# Interface edits in a minibinder against SdhE

The binder covers a patch of the FAD assembly factor SdhE where two helices and their adjoining loops lie together. One side offers exposed backbone and a neighbouring lysine and glutamate. The other offers proline, leucine and methionine side chains bordered by acidic residues.

Target sequence: MSDEMTLEERKVIYRARRGLKEIDVYFDPYVKNYYLKADPAEKALFAELVEQEDPDLLDWFMEVSEPPRTELREFIYKLKQYVHG

Starting minibinder, 92 residues: MSRSAAERYLRELVRIYKASLPEYDDAELERVYAYLAYSYRRLRREGASPAEALVAVGYILIKLSALHGLPERAQRRVRRRVERLIEEIRRQ

Every structure here is a prediction and every binding outcome is inferred from those predictions, with nothing measured.

In the starting model, binder Y17 on helix 1, Y24 in the following loop, and E28 and R31 on helix 2 meet the target between G19 and E22. Binder Y35, Y38 and R42, further along helix 2, face the target helix that carries P55 and M62. Binder K63, L64, L67 and H68 on helix 3 together reach both sides of the patch. Each design is made from, and compared with, the best one so far, called the incumbent.

## 1. E28→Q/R31→L/Y35→I

All three edits fall on helix 2. E28 forms a salt bridge with target K21, and R31 hydrogen-bonds to the backbone of target G19. Y35 lies against target P55, L58 and M62 and hydrogen-bonds to D59.

The design scores below the starting sequence, which remains the incumbent. No reliable binding pose emerges. Leucine and isoleucine cannot make the side-chain hydrogen bonds of R31 and Y35, which may matter, but the three effects are not separable here.

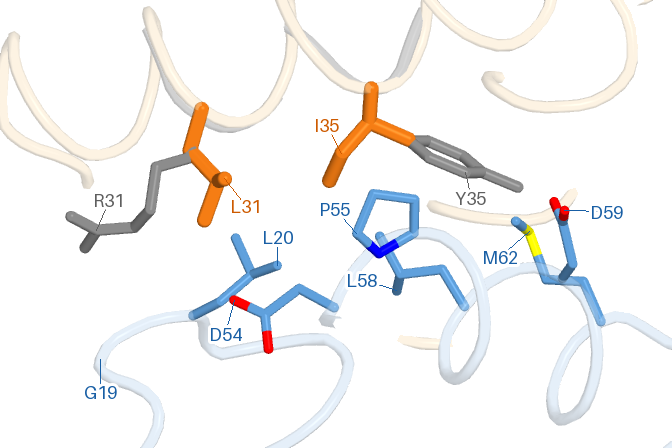
Y35→I and R31→L are overlaid on the earlier pose near target G19, P55, L58, D59 and M62, with old side chains gray, new ones orange and target residues blue. Only one of the repeated predictions is pictured each time, with dashes for its possible hydrogen bonds; the text follows the consensus of the predictions, so the two can differ.

## 2. Y24→F/R31→G/R42→E

Loop residue Y24 rests on target K21 and E22, hydrogen-bonding to the latter. On helix 2, R31 holds the backbone of target G19 and R42 pairs with target D59.

These edits are predicted to diminish binding greatly and are dropped. The binder can no longer be placed with confidence. Each edit removes a polar contact; glycine may also loosen the helix, and E42 may repel target D59.

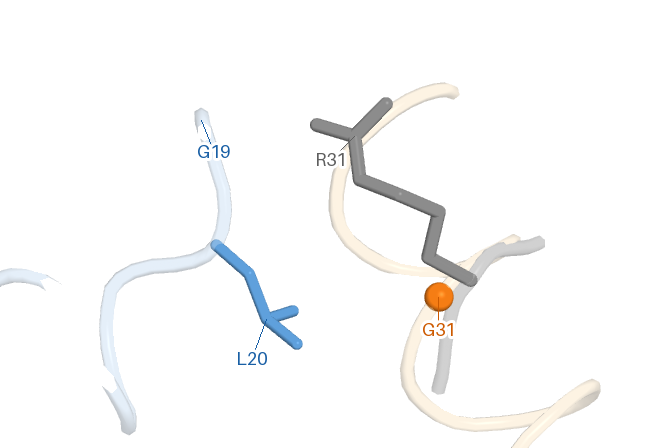
R31→G is overlaid on the earlier pose beside target G19 and L20.

## 3. Y24→S/S65→V/L67→I

Y24, which contacts target K21 and E22, changes along with two residues on helix 3. S65 has no consistent target contact, while L67 lies against target Y26, F61 and M62.

This design scores above the incumbent and replaces it. S24 only grazes target K21, V65 still lacks a steady partner, and I67 sits against target E22 and M62. Elsewhere, binder E28 gains packing against target K21, and binder I60 against target V64. The smaller loop residue and reshaped helix 3 surface may let the binder settle more closely, though this comparison credits no single edit.

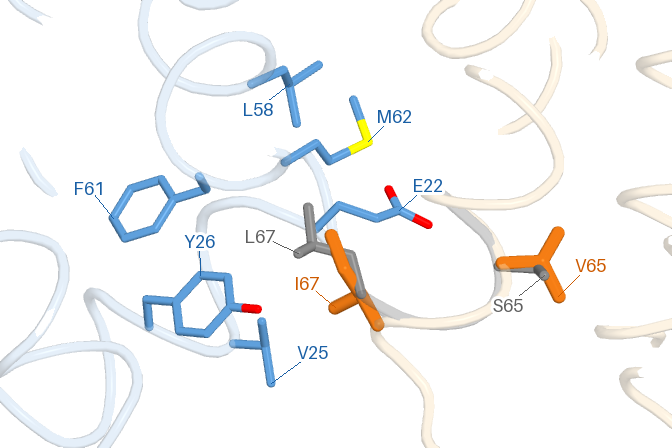
L67→I and S65→V are shown with target E22, Y26, F61 and M62.

## 4. L64→Q

L64, on helix 3, rests against target E22 and M62. Glutamine is of similar size but ends in a polar amide.

Predicted binding diminishes sharply, so leucine stays. The model finds no dependable pose. Since the edit stands alone, it suggests that this position needs a nonpolar side chain, probably because burying an amide beside methionine costs hydrogen bonds to water without replacing them.

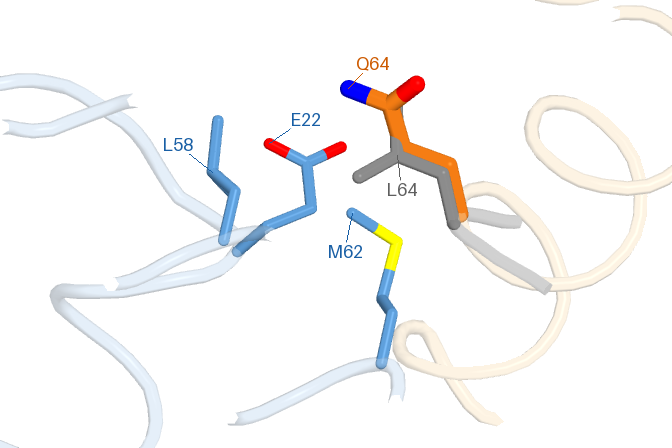
L64→Q is shown with target E22, L58 and M62.

## 5. L13→F/Y38→W

L13 on helix 1 makes no lasting contact with the target. Y38 on helix 2 leans on target P55.

The pair is predicted to boost binding, and both edits are carried forward. W38 keeps the contact with target P55 and extends to D59, while F13 has no steady target contact. The broader indole ring plausibly covers more of the target helix, although F13 could contribute through the binder's own packing.

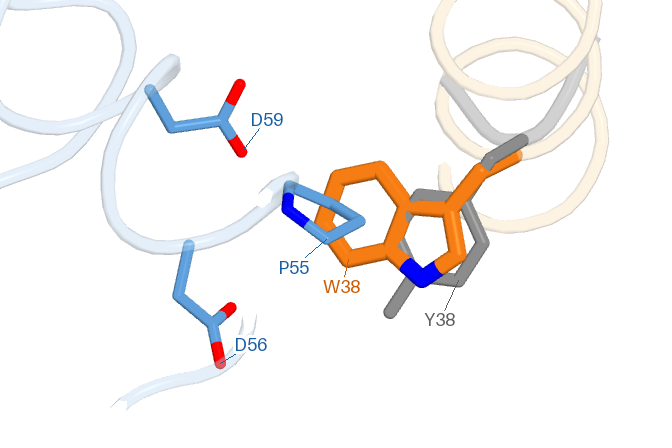
Y38→W is shown with target P55, D56 and D59.

## 6. Y17→I/E28→K

Y17 on helix 1 touches target E22 and hydrogen-bonds to it. E28 on helix 2 lies along target K21 and forms a salt bridge with it.

The result scores far below the incumbent and is discarded. Its placement on the target is uncertain. Isoleucine lacks the hydroxyl that reaches target E22, and lysine would bring positive charge toward target K21, so either edit could be responsible.

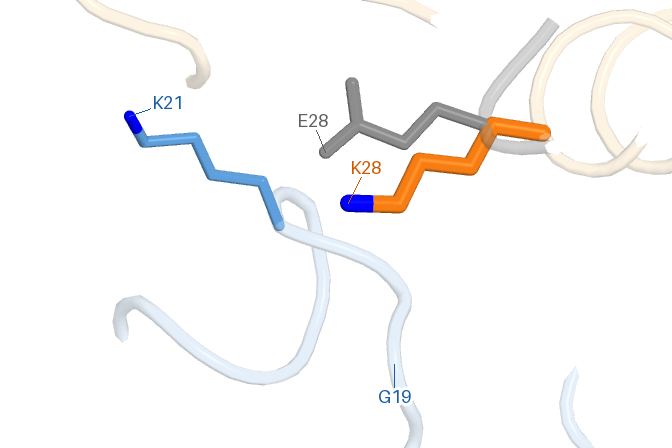
E28→K is shown with target G19 and K21.

## 7. E28→Q

E28, the salt-bridge partner of target K21, becomes a neutral amide of nearly the same shape.

This edit is predicted to boost binding strongly, giving a new incumbent. Q28 still lies against target K21 and now hydrogen-bonds to its backbone and to target E22. An amide can both donate and accept hydrogen bonds, whereas a carboxylate only accepts and may be repelled by E22. These gains apparently outweigh the lost salt bridge. In hindsight, the loss in design 1 more likely comes from its other edits.

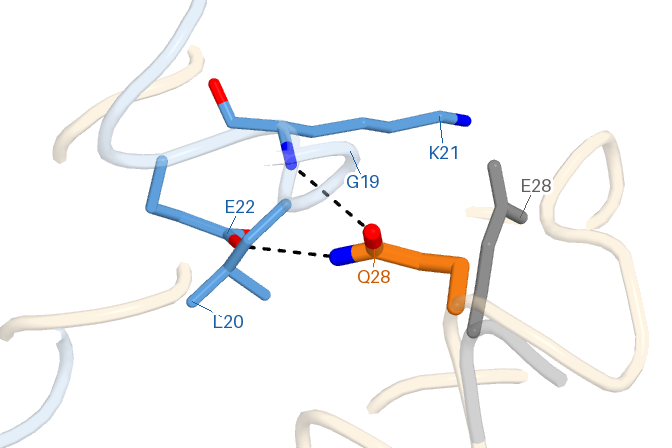
E28→Q is shown with target G19, L20, K21 and E22.

## 8. R31→E/H68→A

In the incumbent, R31 on helix 2 lies over target G19 and L20 and hydrogen-bonds to the G19 backbone. H68 on helix 3 contacts target K21 and E22, with a hydrogen bond to E22.

The design scores far below the incumbent, and neither edit is kept. E31 sits near the like charge of target D54, and A68 hardly reaches target E22. Binder Q28 loses its packing against target K21, although binder I60 gains contact with target M62. Repulsion and lost hydrogen bonds probably both contribute.

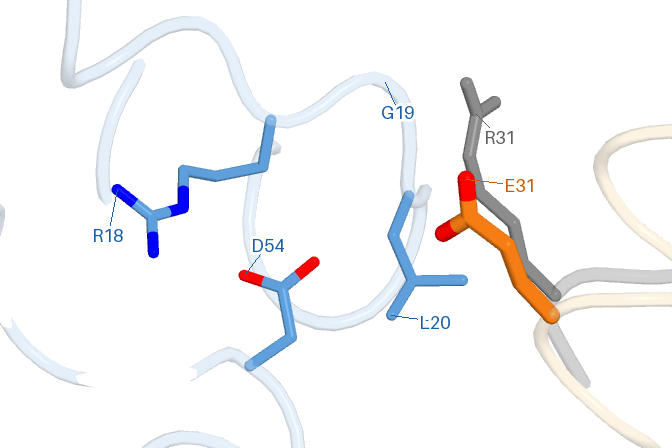
R31→E is shown with target R18, G19, L20 and D54.

## 9. K63→L/L64→N

These neighbours on helix 3 both touch target M62, and L64 also meets target E22 and L58.

A steep drop in predicted binding leaves the incumbent in place. The complex has no well-defined pose. The result agrees with design 4, in which position 64 also receives a polar amide, but the share due to K63→L is unknown.

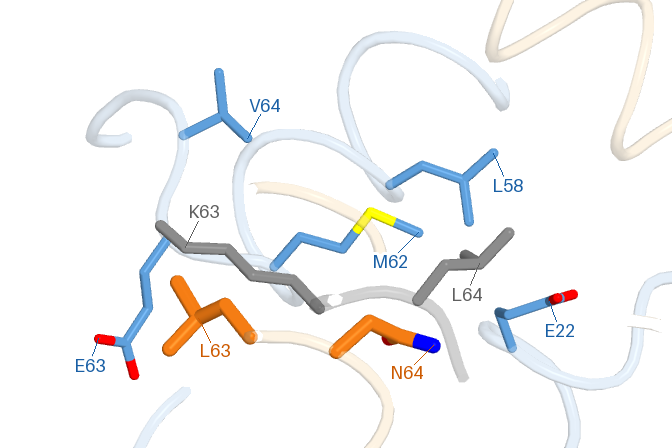
L64→N and K63→L are shown with target E22, L58, M62, E63 and V64.

## 10. V32→N/Y35→E

On helix 2, V32 only brushes target E22. Y35 spans target P55, L58 and M62 and hydrogen-bonds to D59.

Together the edits score far below the incumbent and are set aside. No trustworthy pose is obtained. Glutamate would replace an aromatic surface with a negative charge near target D59, a likely penalty, and the polar N32 may add to it.

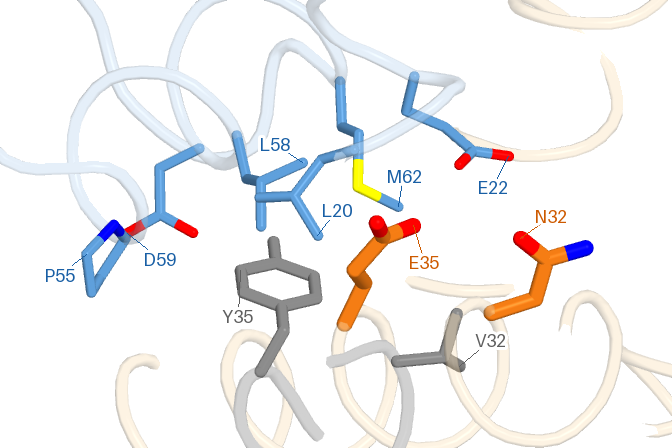
Y35→E and V32→N are shown with target E22, P55, L58, D59 and M62.

## 11. I67→L

I67 on helix 3 contacts target E22, Y26 and M62. The edit restores the starting leucine.

The reversion is predicted to diminish binding greatly, and isoleucine is retained. L67 touches the same target residues, so the contacts do not explain the loss. Isoleucine's branching close to the backbone may simply fit better, which would be consistent with a role for L67→I in design 3.

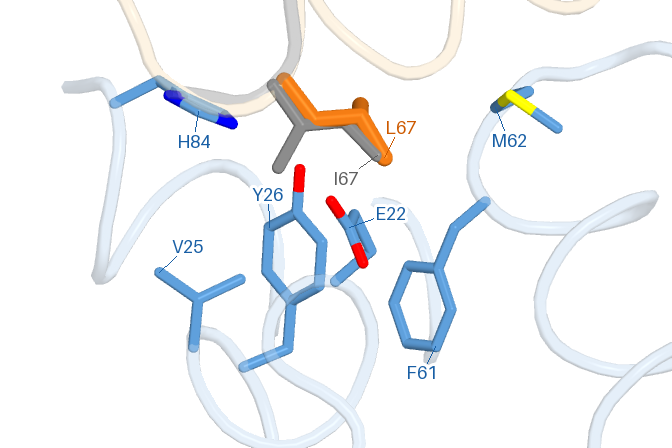
I67→L is shown with target E22, V25, Y26, F61 and M62.

## 12. S24→E/Y35→H

S24 in the loop makes only glancing contact with target K21. Y35 on helix 2 covers target P55, L58 and M62 and bonds to D59.

This variant scores far below the incumbent, which stands. The model cannot settle on a binding arrangement. Histidine is smaller and more polar than tyrosine and may fail to cover the nonpolar patch while reaching target D59. An effect of E24 cannot be excluded.

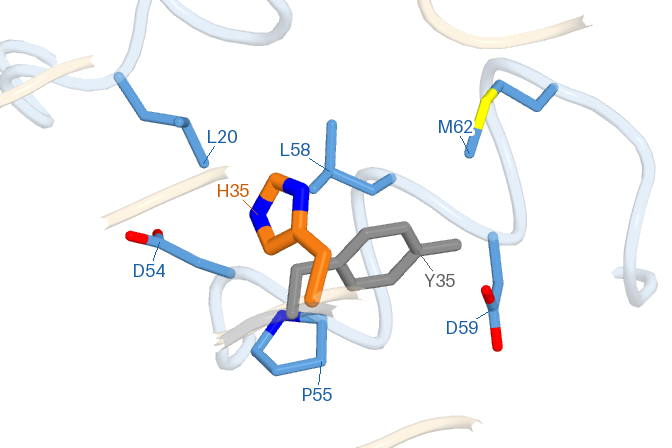
Y35→H is overlaid on the earlier pose near target P55, L58, D59 and M62.

## 13. R42→Y/I60→V

R42 on helix 2, originally paired with target D59, now only skims target D59 and V64. I60 on helix 3 rests on target V64.

Modelled binding diminishes steeply, and both edits are rejected. Y42 lies against target V64, while the shorter V60 scarcely reaches target M62 and V64. The new ring may not compensate for looser packing at position 60, or for removing a positive charge beside an acidic surface.

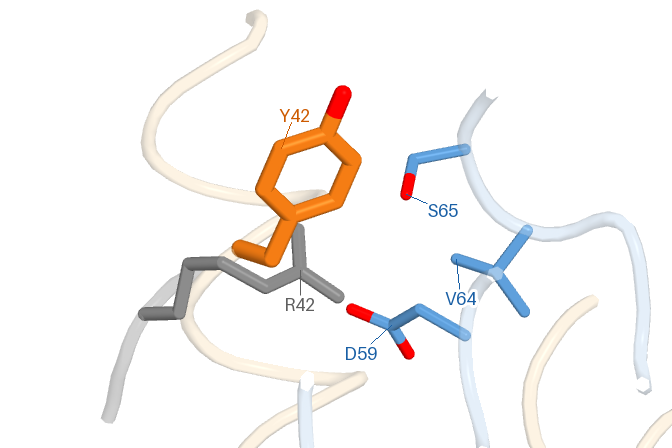
R42→Y is shown with target D59, V64 and S65.

## 14. V32→E/I67→L

V32 on helix 2 is in marginal contact with target E22. I67 on helix 3 lies against target E22, Y26 and M62.

The combination scores far below the incumbent and goes no further. It yields no reliable pose. I67→L is already costly alone, so the effect of E32 is unclear, although an acid near target E22 could be repelled.

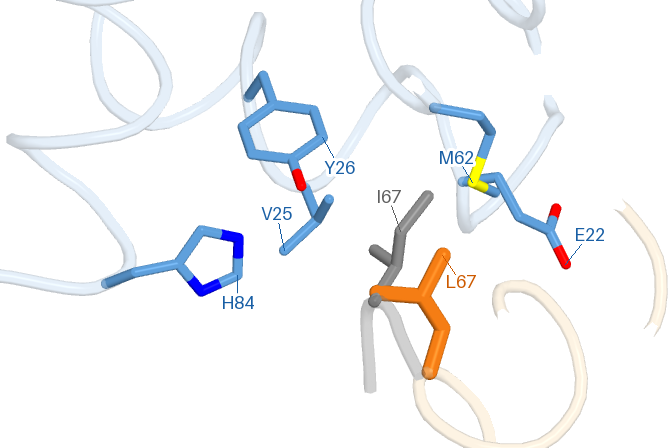
I67→L is shown with target E22, V25, Y26, M62 and H84.

## 15. Y35→I

Y35, with its ring on target P55, L58 and M62 and its hydrogen bond to D59, is now edited alone.

Isoleucine is predicted to diminish binding by a wide margin, so tyrosine stays. I35 contacts target L20, D54, P55 and L58 but loses M62 and the D59 hydrogen bond. Binder W38 also loses contact with target D59. Nonpolar character alone thus seems insufficient. A need for tyrosine's reach and hydroxyl would also fit the designs carrying glutamate or histidine here.

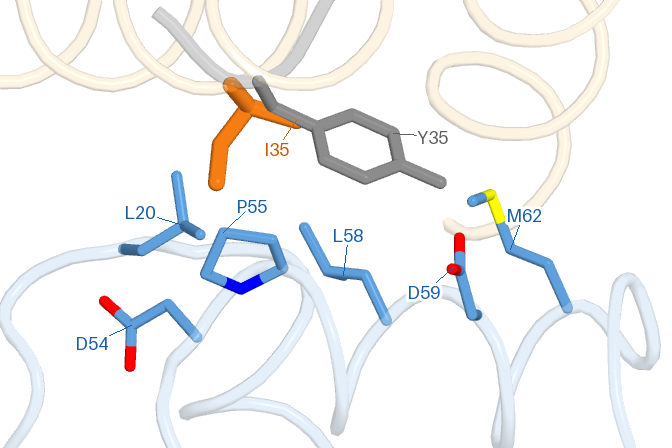
Y35→I is shown with target L20, D54, P55, L58, D59 and M62.

## 16. S24→F

S24, which lightly touches target K21 from the loop, is replaced by a large aromatic residue.

The design scores below the incumbent and is not adopted. F24 likewise only grazes target K21. Binder E23 gains a backbone hydrogen bond to target K21, and binder R31 a salt bridge with target D54, so the contacts do not account for the decline. A largely exposed ring may suit this loop less well than serine.

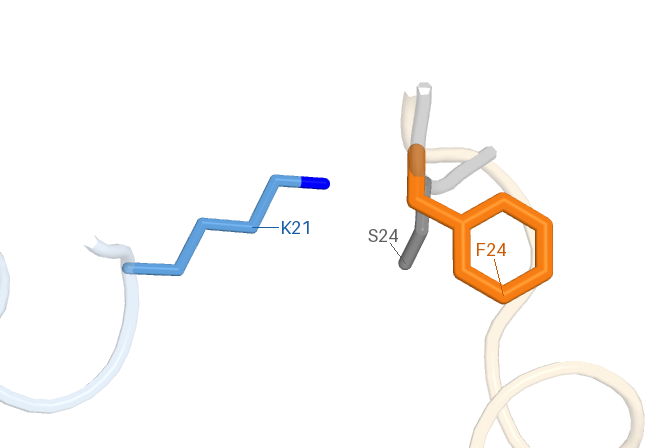
S24→F is shown with target K21.

## The best design and what the target favors

Design 7 is the best overall and scores far above the start, with a confidently predicted interface. It carries L13→F/Y24→S/E28→Q/Y38→W/S65→V/L67→I.

Final sequence: MSRSAAERYLREFVRIYKASLPESDDAQLERVYAYLAWSYRRLRREGASPAEALVAVGYILIKLVAIHGLPERAQRRVRRRVERLIEEIRRQ

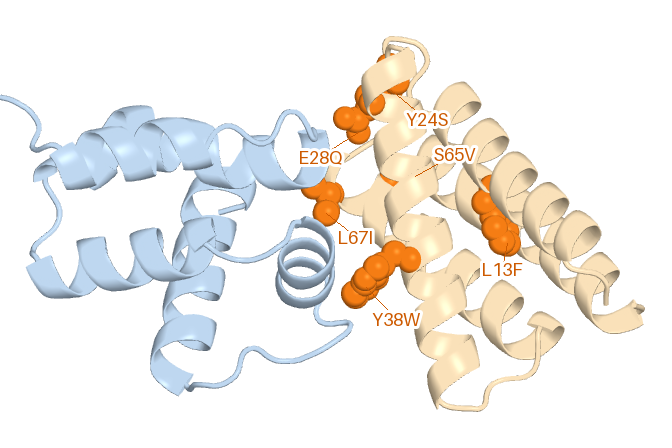
The final complex is shown with the target pale blue, the binder pale orange and the side chains that differ from the start as orange spheres.

Along target G19 to E22, the predictions favor hydrogen-bonding partners. The clearest case is binder position 28, where neutral glutamine, bonding to the target's K21 backbone and to E22, scores far above glutamate. Binder Y17 and H68 also bond to target E22, binder R31 holds the backbone of target G19, and binder E23 forms a salt bridge with target K21. Support for Y17, R31 and H68 comes only from combined edits, and E23 is untested. At loop position 24, serine is favored over phenylalanine.

Around target P55, L58 and M62, the predictions favor nonpolar side chains of particular shapes. Single edits support tyrosine at binder position 35, where it also bonds to target D59, leucine at 64 and isoleucine at 67. Combined edits are consistent with tryptophan at 38 and isoleucine at 60.

The predictions argue against a polar amide at binder position 64, a shorter side chain at 35 and leucine at 67. Less certainly, they disfavor lysine at 28 and acids at 31, 32, 35 or 42, which would lie near like charges on the target.